A phenylalanine sits on a helix in the cryptic POLO box 1 domain of Xenopus laevis PLK4, forming a hydrophobic patch beside strands and loops rich in charged residues. This surface is the target for a 121-residue nanobody.

Target sequence: TLRSIISPLNAERLKPIRQKTKNAVVSILESGEVCMEFLKEQNSQERVKEVLRISCDGNLIYVYHPNEGKGFPLVDRPPSPPENRLSYTFDSLPEKYWKKYQYAAKFIKLVRSK

Starting nanobody: QVQLVETGGGLVQPGGSLRLSCTASGFRIVLSSMHWVRQAPGKGLEWLSGIEPVGGDTFYADSVKGRFTISRDNAKNTLYLQMNSLQPDDTAVYFCAKERVSTGGRRAFYWGQGTQVTVSS

The predicted pose of the binder on its target:
């Protein structure tokens, strides 16, 4: 299980941040949620194709594909979750999302490390 | 306010080495995609190398692979470029760059002022 590899991330008391990486934008929101916007280049522009939105305590994960999978332009904040978002707990997260969750967890550890 | 200051450039003979430094302020370099870019006289910008925040993966342009090494010191908030086996066509102004989020999805960067590297007998 994912729990055998890592503990749930924890963004408690961290300041909001929004940082561009090669394949994603990683954010800590004012709500305390941790958000990963996964990017794909289309017509020389990076578009948000998948979002992982993770609760502050790391235990609730929403997964959604903006604009019904067609992607959404990158703007100053993550797209809001639609009603049809997928919802998981840390212990029920499908394996296909484990690497993405682990990336977020490592980012949070970096933020916390100083 | 994001600021990047490059140092370490200078005159070096062919085959020589230099280490460039880029001191960052206003953000933590460990949390951002960071890059080195150069501009030779009369030419456009050439991307050389990048380093990612998570895992610290590094990437290099073919023209410098094996000769240049990107690294960082997170405690000093400083990015480095170790340049070995320098040749005259490495002569350029070298810039440190921080990738930023921009509306519309075009890649955008903050730049330093640059440091001159001259490789000449």
């Amino acid at each position: 299980t994912l729990r055998s590899i890592i503990s749930p991330l924890n963004a408690e008391r961290l300041k909001p941040i929004r940082q561009k990486t090669k394949n994603a934008v990683v954010s800590i929101l004012e709500s305390g949620e941790v958000c990963m916007e996964f990017l794909k280049e289309q017509n020389s522009q990076e578009r948000v194709k998948e979002v992982l939105r993770i609760s502050c305590d790391g235990n609730l994960i929403y997964v959604y594909h903006p604009n019904e999978g067609k992607g959404f332009p990158l703007v100053d904040r993550p797209p809001s979750p639609p009603e049809n978002r997928l919802s998981y707990t840390f212990d029920s997260l499908p394996e296909k999302y484990w690497k993405k969750y682990q990336y977020a967890a490592k980012f949070i550890k970096l933020v916390r490390s100083k | 306010q994001v600021q990047l200051v490059e140092t370490g450039g200078g005159l070096v003979q062919p085959g020589g080495s230099l280490r460039l430094s880029c001191t960052a302020s206003g953000f933590r370099i460990v949390l951002s995609s960071m890059h080195w870019v150069r501009q030779a006289p009369g030419k456009g910008l050439e991307w050389l190398s990048g380093i990612e925040p998570v895992g610290g993966d590094t990437f290099y342009a073919d023209s410098v692979k094996g000769r240049f090494t990107i690294s960082r010191d997170n405690a000093k908030n400083t990015l480095y470029l170790q340049m070995n086996s320098l040749q005259p066509d490495d002569t350029a102004v070298y810039f440190c760059a921080k990738e930023r989020v921009s509306t519309g999805g075009r890649r955008a960067f903050y730049w330093g002022q640059g440091t001159q590297v001259t490789v000449s007998s």

All structures and binding effects here come from computed models, with nothing measured. Numbering runs sequentially along each chain, without an antibody scheme. Each round makes substitutions in the baseline, the best nanobody so far, and they carry forward only if they improve on it.

## Round 1

What comes of changing glycine 55 to aspartate, aspartate 57 to glutamate and alanine 108 to serine, where none has a steady target contact?

Result: The set is expected to help and becomes the baseline. Asp55 in CDR2 forms a salt bridge with target Lys106, while the other two still lack steady contacts. Charge pairing is a plausible reason, though no substitution is isolated.

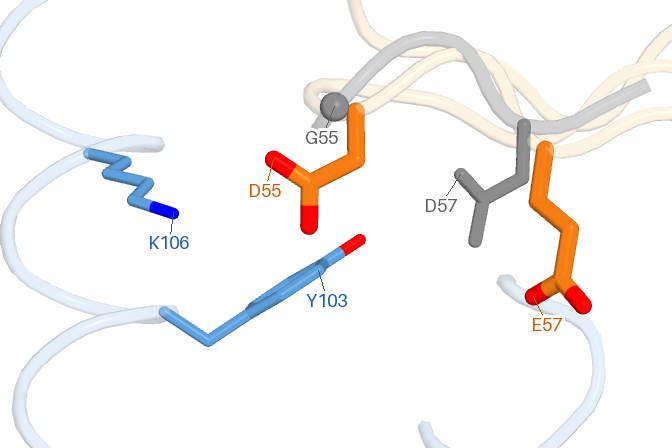
Glycine 55 to aspartate and aspartate 57 to glutamate near target Tyr103 and Lys106, with old side chains gray, new ones orange and target residues blue. Dashes in these pictures mark polar contacts in a single prediction; the text follows the consensus of the predictions, so the two can differ.

## Round 2

Binder Val54 rests against target Tyr103, Lys106, Phe107 and Leu110, beside that salt bridge. What about valine 54 to methionine with aspartate 55 to tryptophan?

Result: This is expected to hurt badly. Met54 keeps the same neighbors, and Trp55 lies against target Tyr103 and Lys106. The lost salt bridge and added bulk may both matter.

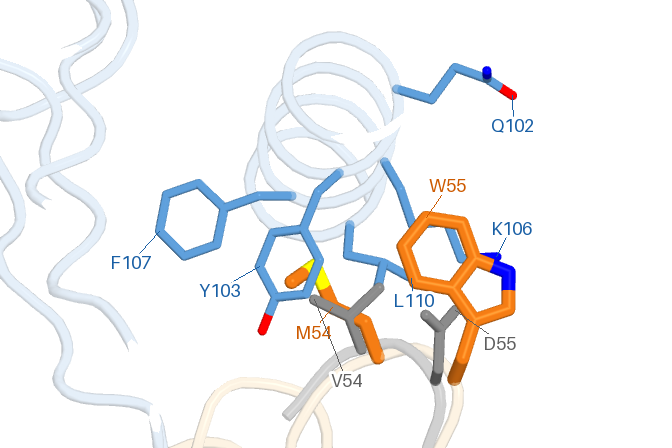
Valine 54 to methionine and aspartate 55 to tryptophan beside target Tyr103, Lys106, Phe107 and Leu110.

## Round 3

Binder Glu52 leans on target Lys22 and hydrogen-bonds to its backbone. How does glutamate 52 to threonine fare?

Result: The substitution is expected to hurt. Thr52 only grazes the lysine, probably being too short to make the bond.

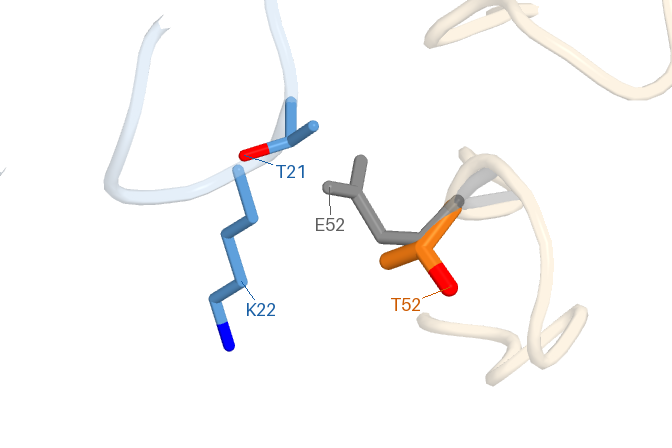
Glutamate 52 to threonine near target Thr21 and Lys22.

## Round 4

Binder Arg28 bonds to the backbone of target Leu110 and Val111 and touches Lys114. Binder Gly105 and Arg107 meet target Glu46, the glycine through a backbone bond. What follows from arginine 28 to tryptophan, glycine 105 to leucine and arginine 107 to tyrosine?

Result: Little change is expected. Trp28 retains only target Lys114, Leu105 loses its bond, and Tyr107 has no steady partner. A new salt bridge from binder Arg106 to target Glu41 may compensate.

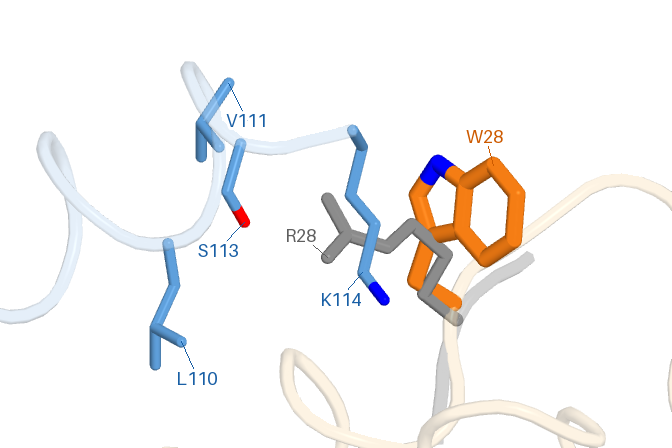
Arginine 28 to tryptophan beside target Leu110, Val111 and Lys114.

## Round 5

Binder Arg28 and Val54 contact the target helix, while Ser102 brushes target Leu74. What of arginine 28 to tryptophan, valine 54 to leucine and serine 102 to phenylalanine?

Result: Predicted binding stays about level. Trp28 gives up the backbone bonds, Leu54 keeps all four helix neighbors, and Phe102 remains peripheral. Leucine seems a tolerable stand-in for valine in this combination.

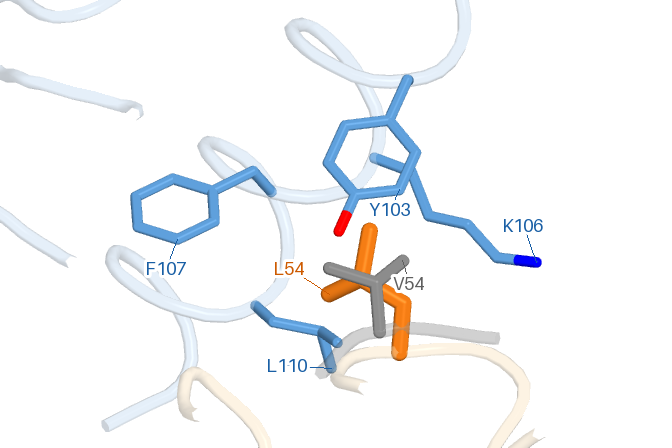
Valine 54 to leucine against target Tyr103, Lys106, Phe107 and Leu110.

## Round 6

In CDR3, Arg100 skims target Lys20, and Gly104 shares a backbone bond with target Leu74. Do arginine 100 to glutamine and glycine 104 to tyrosine matter?

Result: No real difference is expected. Gln100 stays marginal and Tyr104 keeps the bond, which presumably needs no particular side chain.

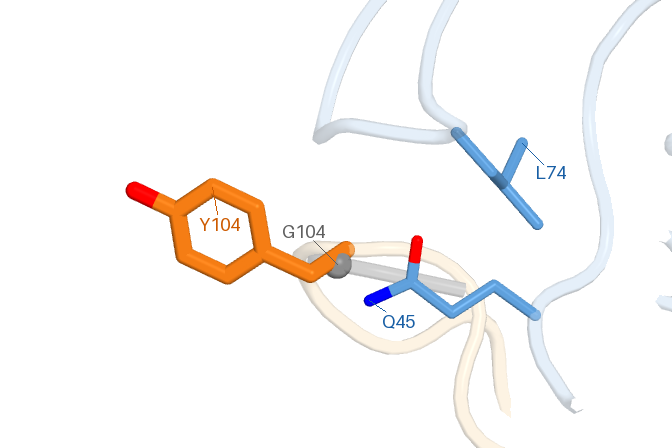
Glycine 104 to tyrosine near target Gln45 and Leu74.

## Round 7

Binder Ser33 grazes target Lys20 and Thr21, Pro53 rests on that threonine, and Gly105 bonds to target Glu46. What happens with serine 33 to aspartate, proline 53 to tryptophan and glycine 105 to histidine?

Result: Together they are expected to hurt greatly. Asp33 bonds to target Lys22, Trp53 reaches target Phe107 and Leu110, and His105 adds target Gln45 and Pro73. However, binder Arg28 and Val30 lose helix contacts, suggesting that the larger residues disturb how CDR1 sits.

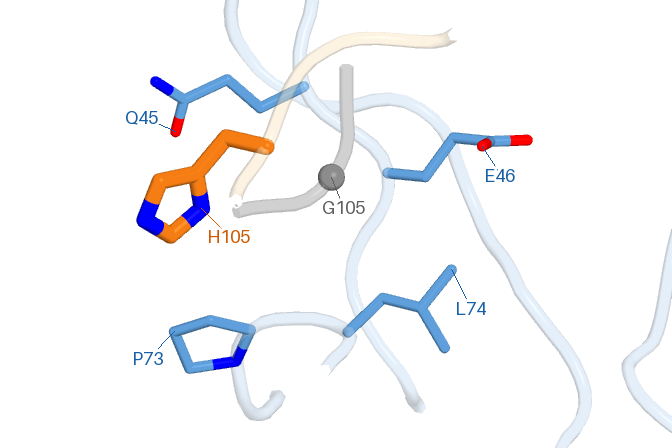
Glycine 105 to histidine among target Gln45, Glu46, Pro73 and Leu74.

## Round 8

Binder Phe59 lies on target Lys22, and Val101 nestles among target Arg18, Gln19, Lys20, Val25 and Leu74. How about phenylalanine 59 to aspartate with valine 101 to glutamine?

Result: The pair is expected to hurt. Asp59 has no steady contact, and Gln101 keeps only target Arg18, bonding to its backbone. One hydrogen bond probably cannot replace so much nonpolar packing.

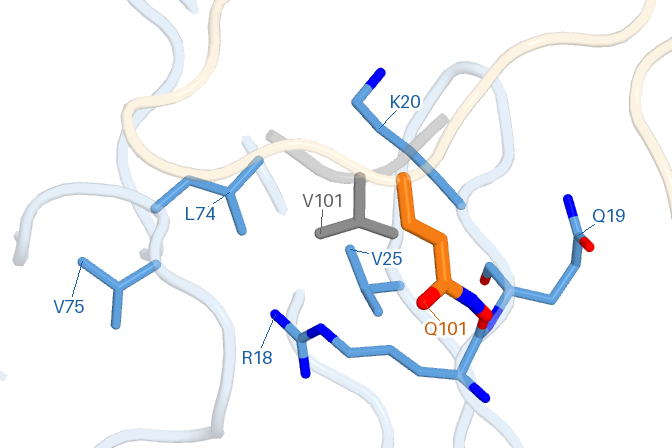
Valine 101 to glutamine near target Arg18, Lys20, Val25 and Leu74.

## Round 9

Binder Glu52 holds target Lys22, Val54 meets the helix, and Val101 sits on the strands. What do glutamate 52 to isoleucine, valine 54 to methionine and valine 101 to glutamine do?

Result: They are expected to hurt severely, and the nanobody shifts position. Ile52 loses the hydrogen bond, Met54 keeps its neighbors, and Gln101 again holds only target Arg18. Several losses may be adding up.

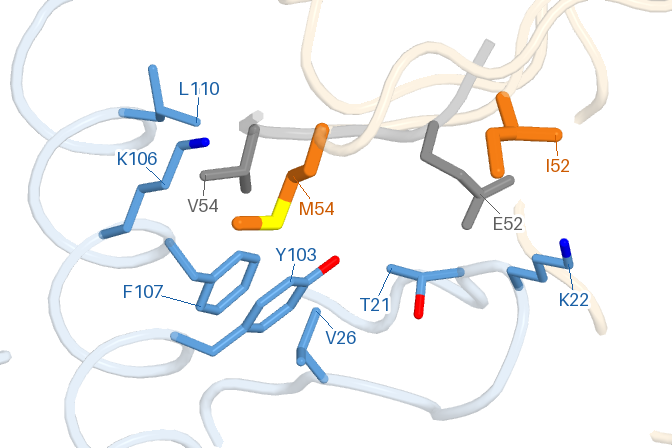
Valine 54 to methionine and glutamate 52 to isoleucine near target Lys22, Tyr103 and Phe107.

## Round 10

Binder Arg107 touches target Glu46 but lies near the like charge of target Lys20. What is the effect of arginine 107 to histidine?

Result: Histidine is expected to hurt. It still touches the glutamate and removes the like-charge pairing, but binder Lys98 loses its bond to target Gln19. A long, positive side chain may suit the nearby acids better.

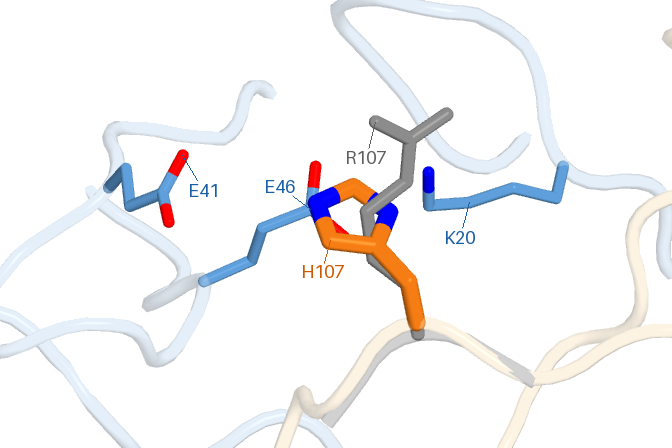
Arginine 107 to histidine beside target Lys20, Glu41 and Glu46.

## Round 11

Binder Glu99 makes a salt bridge with target Lys20 while sitting close to target Glu46. Where does glutamate 99 to serine lead?

Result: Serine is expected to help, and it joins the baseline. It still touches the lysine, and binder Arg107 gains salt bridges with target Glu41 and Glu46. Removing the acid likely eases repulsion and frees the arginine to pair with the target.

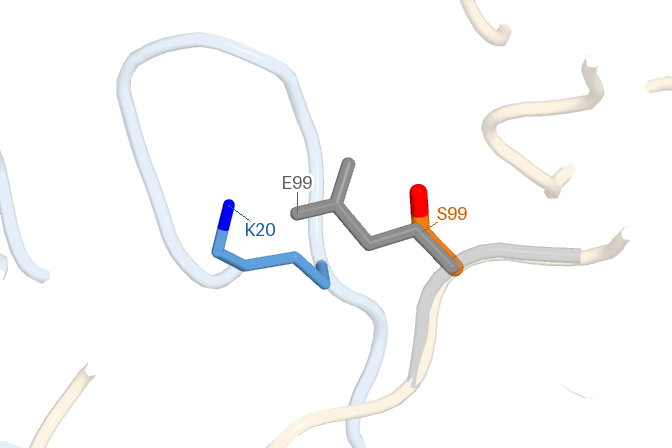
Glutamate 99 to serine beside target Lys20.

## Round 12

Binder Val54 sits among target Tyr103, Lys106, Phe107 and Leu110. What does valine 54 to histidine bring?

Result: It is expected to hurt sharply. The nanobody cannot be placed reliably, so contacts offer no explanation. A polar ring may fit this largely hydrophobic patch poorly.

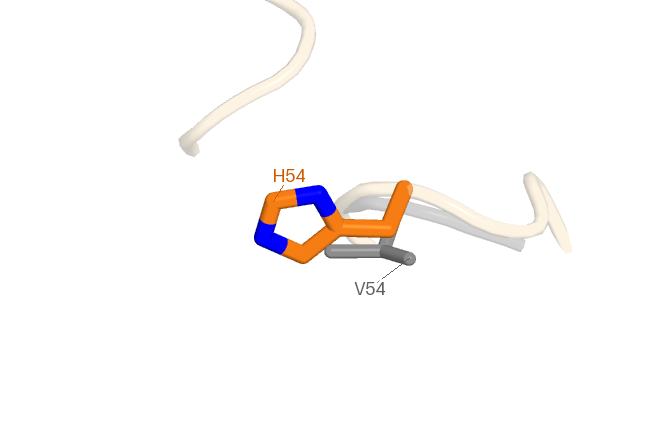
Valine 54 to histidine, with the old binder laid onto the new pose and no target residue near enough to draw.

## Round 13

Binder Ser99 touches target Lys20, Val101 lies on the strands, and Thr103 brushes target Leu74 and Val75. What about serine 99 to glutamine, valine 101 to glutamine and threonine 103 to lysine?

Result: The combination is expected to hurt a great deal. Gln99 loses steady contact, Gln101 trades its packing for a bond to target Gln19, and Lys103 only grazes target Asp76. Backbone bonds from binder Gly104 and Gly105 also vanish, suggesting that CDR3 is unseated.

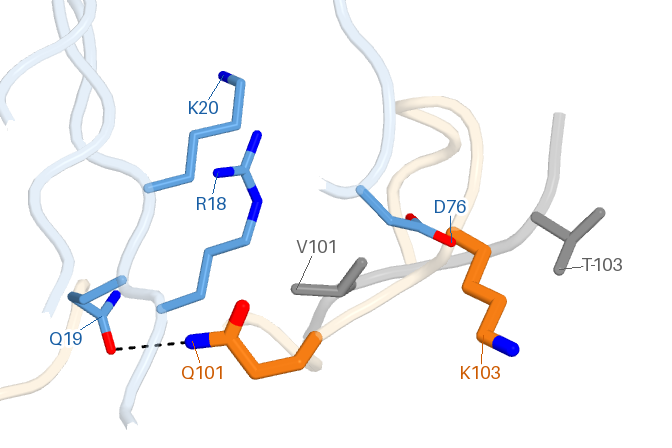
Valine 101 to glutamine and threonine 103 to lysine near target Arg18, Gln19, Lys20 and Asp76, with the old binder laid onto the new pose.

## Round 14

Binder Glu57 has no steady partner, and Ser99 touches target Lys20. How do the reversals glutamate 57 to aspartate and serine 99 to glutamate fare?

Result: Going back is expected to hurt. Glu99 regains its bridge to the lysine but again sits near target Glu46, and binder Arg107 loses both salt bridges. This mirrors round 11 and points to position 99.

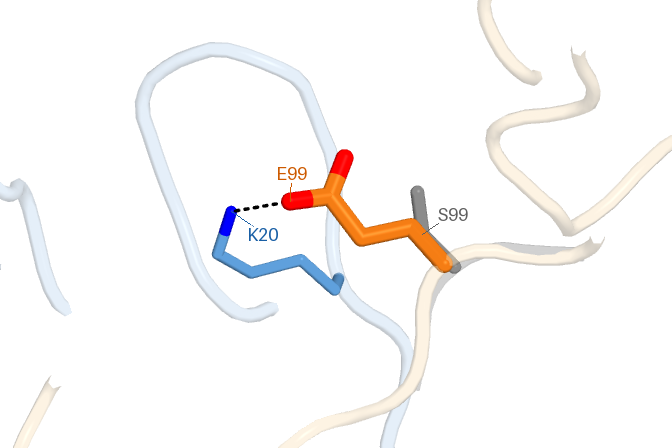
Serine 99 to glutamate beside target Lys20.

## Round 15

Binder Phe59 rests on target Lys22, and Gly104 bonds to target Leu74. What comes of phenylalanine 59 to tryptophan with glycine 104 to threonine?

Result: The prediction hardly moves. Trp59 keeps the lysine contact, and the Thr104 backbone bonds to target Gln45 instead, apparently an even trade.

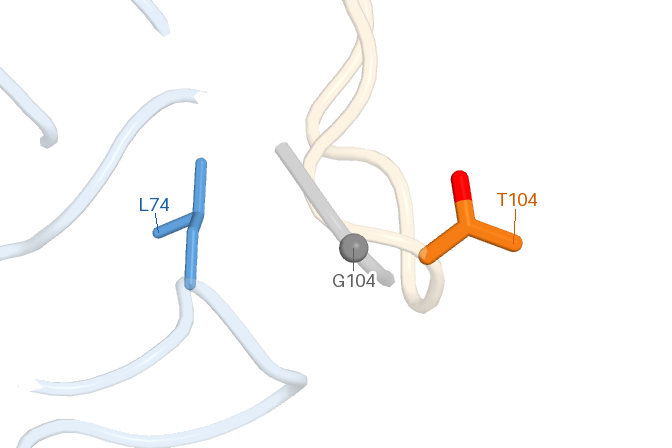
Glycine 104 to threonine near target Leu74.

## Round 16

Binder Arg28 bonds to the helix backbone and touches target Lys114, while Leu31 covers target Phe107, Leu110 and Val111. What of arginine 28 to tryptophan with leucine 31 to isoleucine?

Result: The pair is expected to help slightly and enters the baseline. Trp28 keeps only the lysine contact, and Ile31 covers the same three residues. The contacts do not explain the gain.

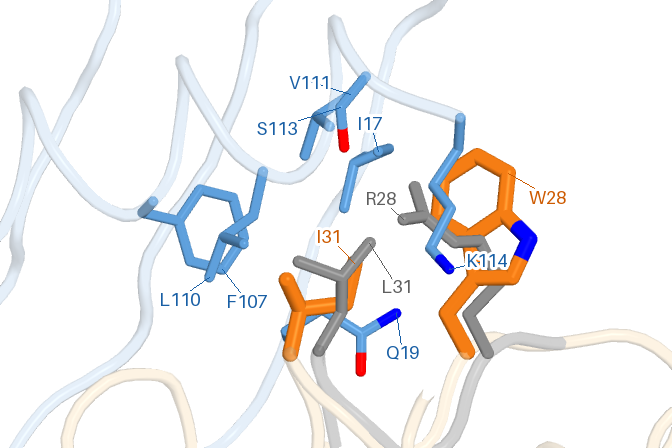
Leucine 31 to isoleucine and arginine 28 to tryptophan along target Phe107, Leu110, Val111 and Lys114.

## Round 17

Binder Gly104 meets target Leu74 backbone to backbone. What follows from glycine 104 to tryptophan?

Result: The expected effect is about neutral. Trp104 preserves the bond, which may be why its bulk is tolerated, although binder Arg107 loses its bridge to target Glu41.

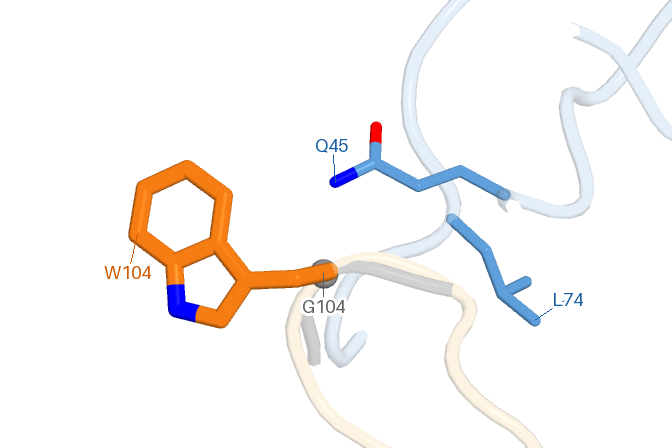
Glycine 104 to tryptophan near target Gln45 and Leu74.

## Round 18

Binder Trp28 touches target Lys114, Ile31 covers the helix, and Glu52 holds target Lys22. What happens with tryptophan 28 to arginine, isoleucine 31 to leucine and glutamate 52 to aspartate?

Result: These are expected to hurt heavily. Arg28 bonds to the backbone of target Leu110 and Ser113, and Leu31 keeps the helix contacts. Asp52 bonds to target Lys22 and Tyr103, while binder Asp55 loses its salt bridge. Since the reversals undo only a slight gain, the shorter acid is the likeliest cause.

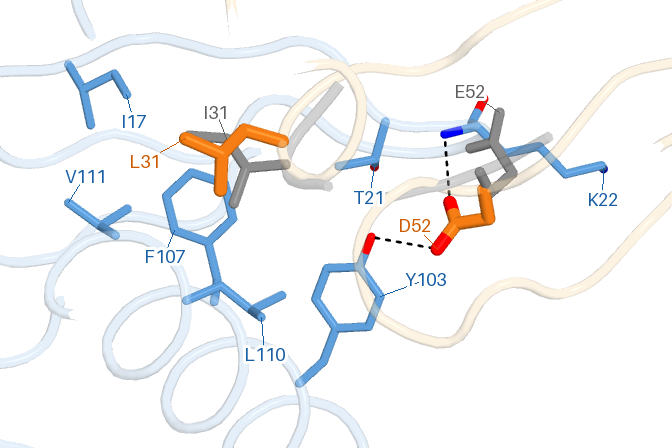
Isoleucine 31 to leucine and glutamate 52 to aspartate near target Lys22, Tyr103, Phe107 and Leu110.

## Round 19

With binder Gly104 bonded to the backbone of target Leu74, how does glycine 104 to leucine fare?

Result: Binding is expected to stay much the same. Leu104 only brushes target Gln45 and Leu74, suggesting that even the backbone bond is dispensable.

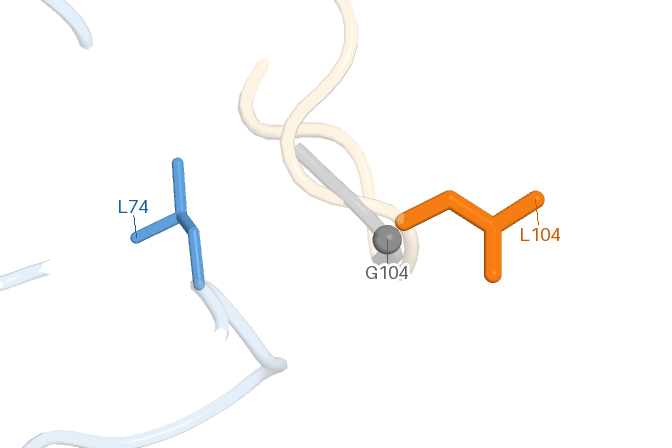
Glycine 104 to leucine near target Leu74.

## What does this target want?

The best design comes from round 16 and carries Trp28, Ile31, Asp55, Glu57, Ser99 and Ser108. It is predicted to bind far better than the start, with a confidently modelled interface.

Final nanobody: QVQLVETGGGLVQPGGSLRLSCTASGFWIVISSMHWVRQAPGKGLEWLSGIEPVDGETFYADSVKGRFTISRDNAKNTLYLQMNSLQPDDTAVYFCAKSRVSTGGRRSFYWGQGTQVTVSS

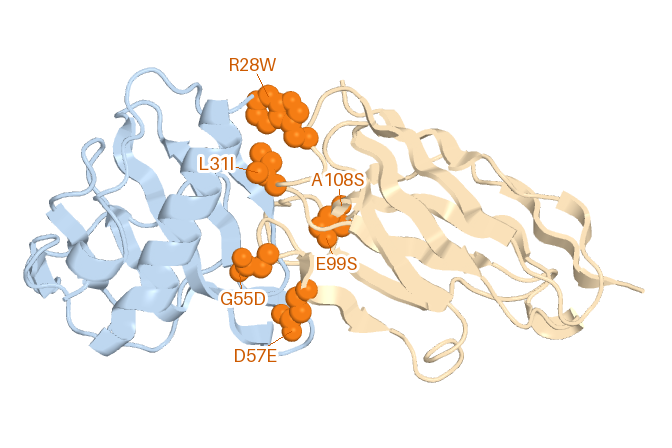
The final complex, with the target pale blue, the binder pale orange and side chains that differ from the start as orange spheres.

The predictions favor branched hydrophobic side chains at binder positions 31 and 54, against the target helix around Phe107, and valine at 101, against the strands. They favor precisely placed charges too: Glu52 reaching target Lys22, Asp55 facing target Lys106, and a small, neutral Ser99 that appears to let Arg107 pair with target Glu41 and Glu46. Binder position 59 accepts either aromatic tried, 28 takes arginine or tryptophan, and 104 is broadly tolerant.

They disfavor shortening binder Glu52, histidine at 54 or 107, and glutamate at 99. Methionine at 54, tryptophan at 53 or 55 and glutamine at 101 also look best avoided, though each appears only alongside other substitutions.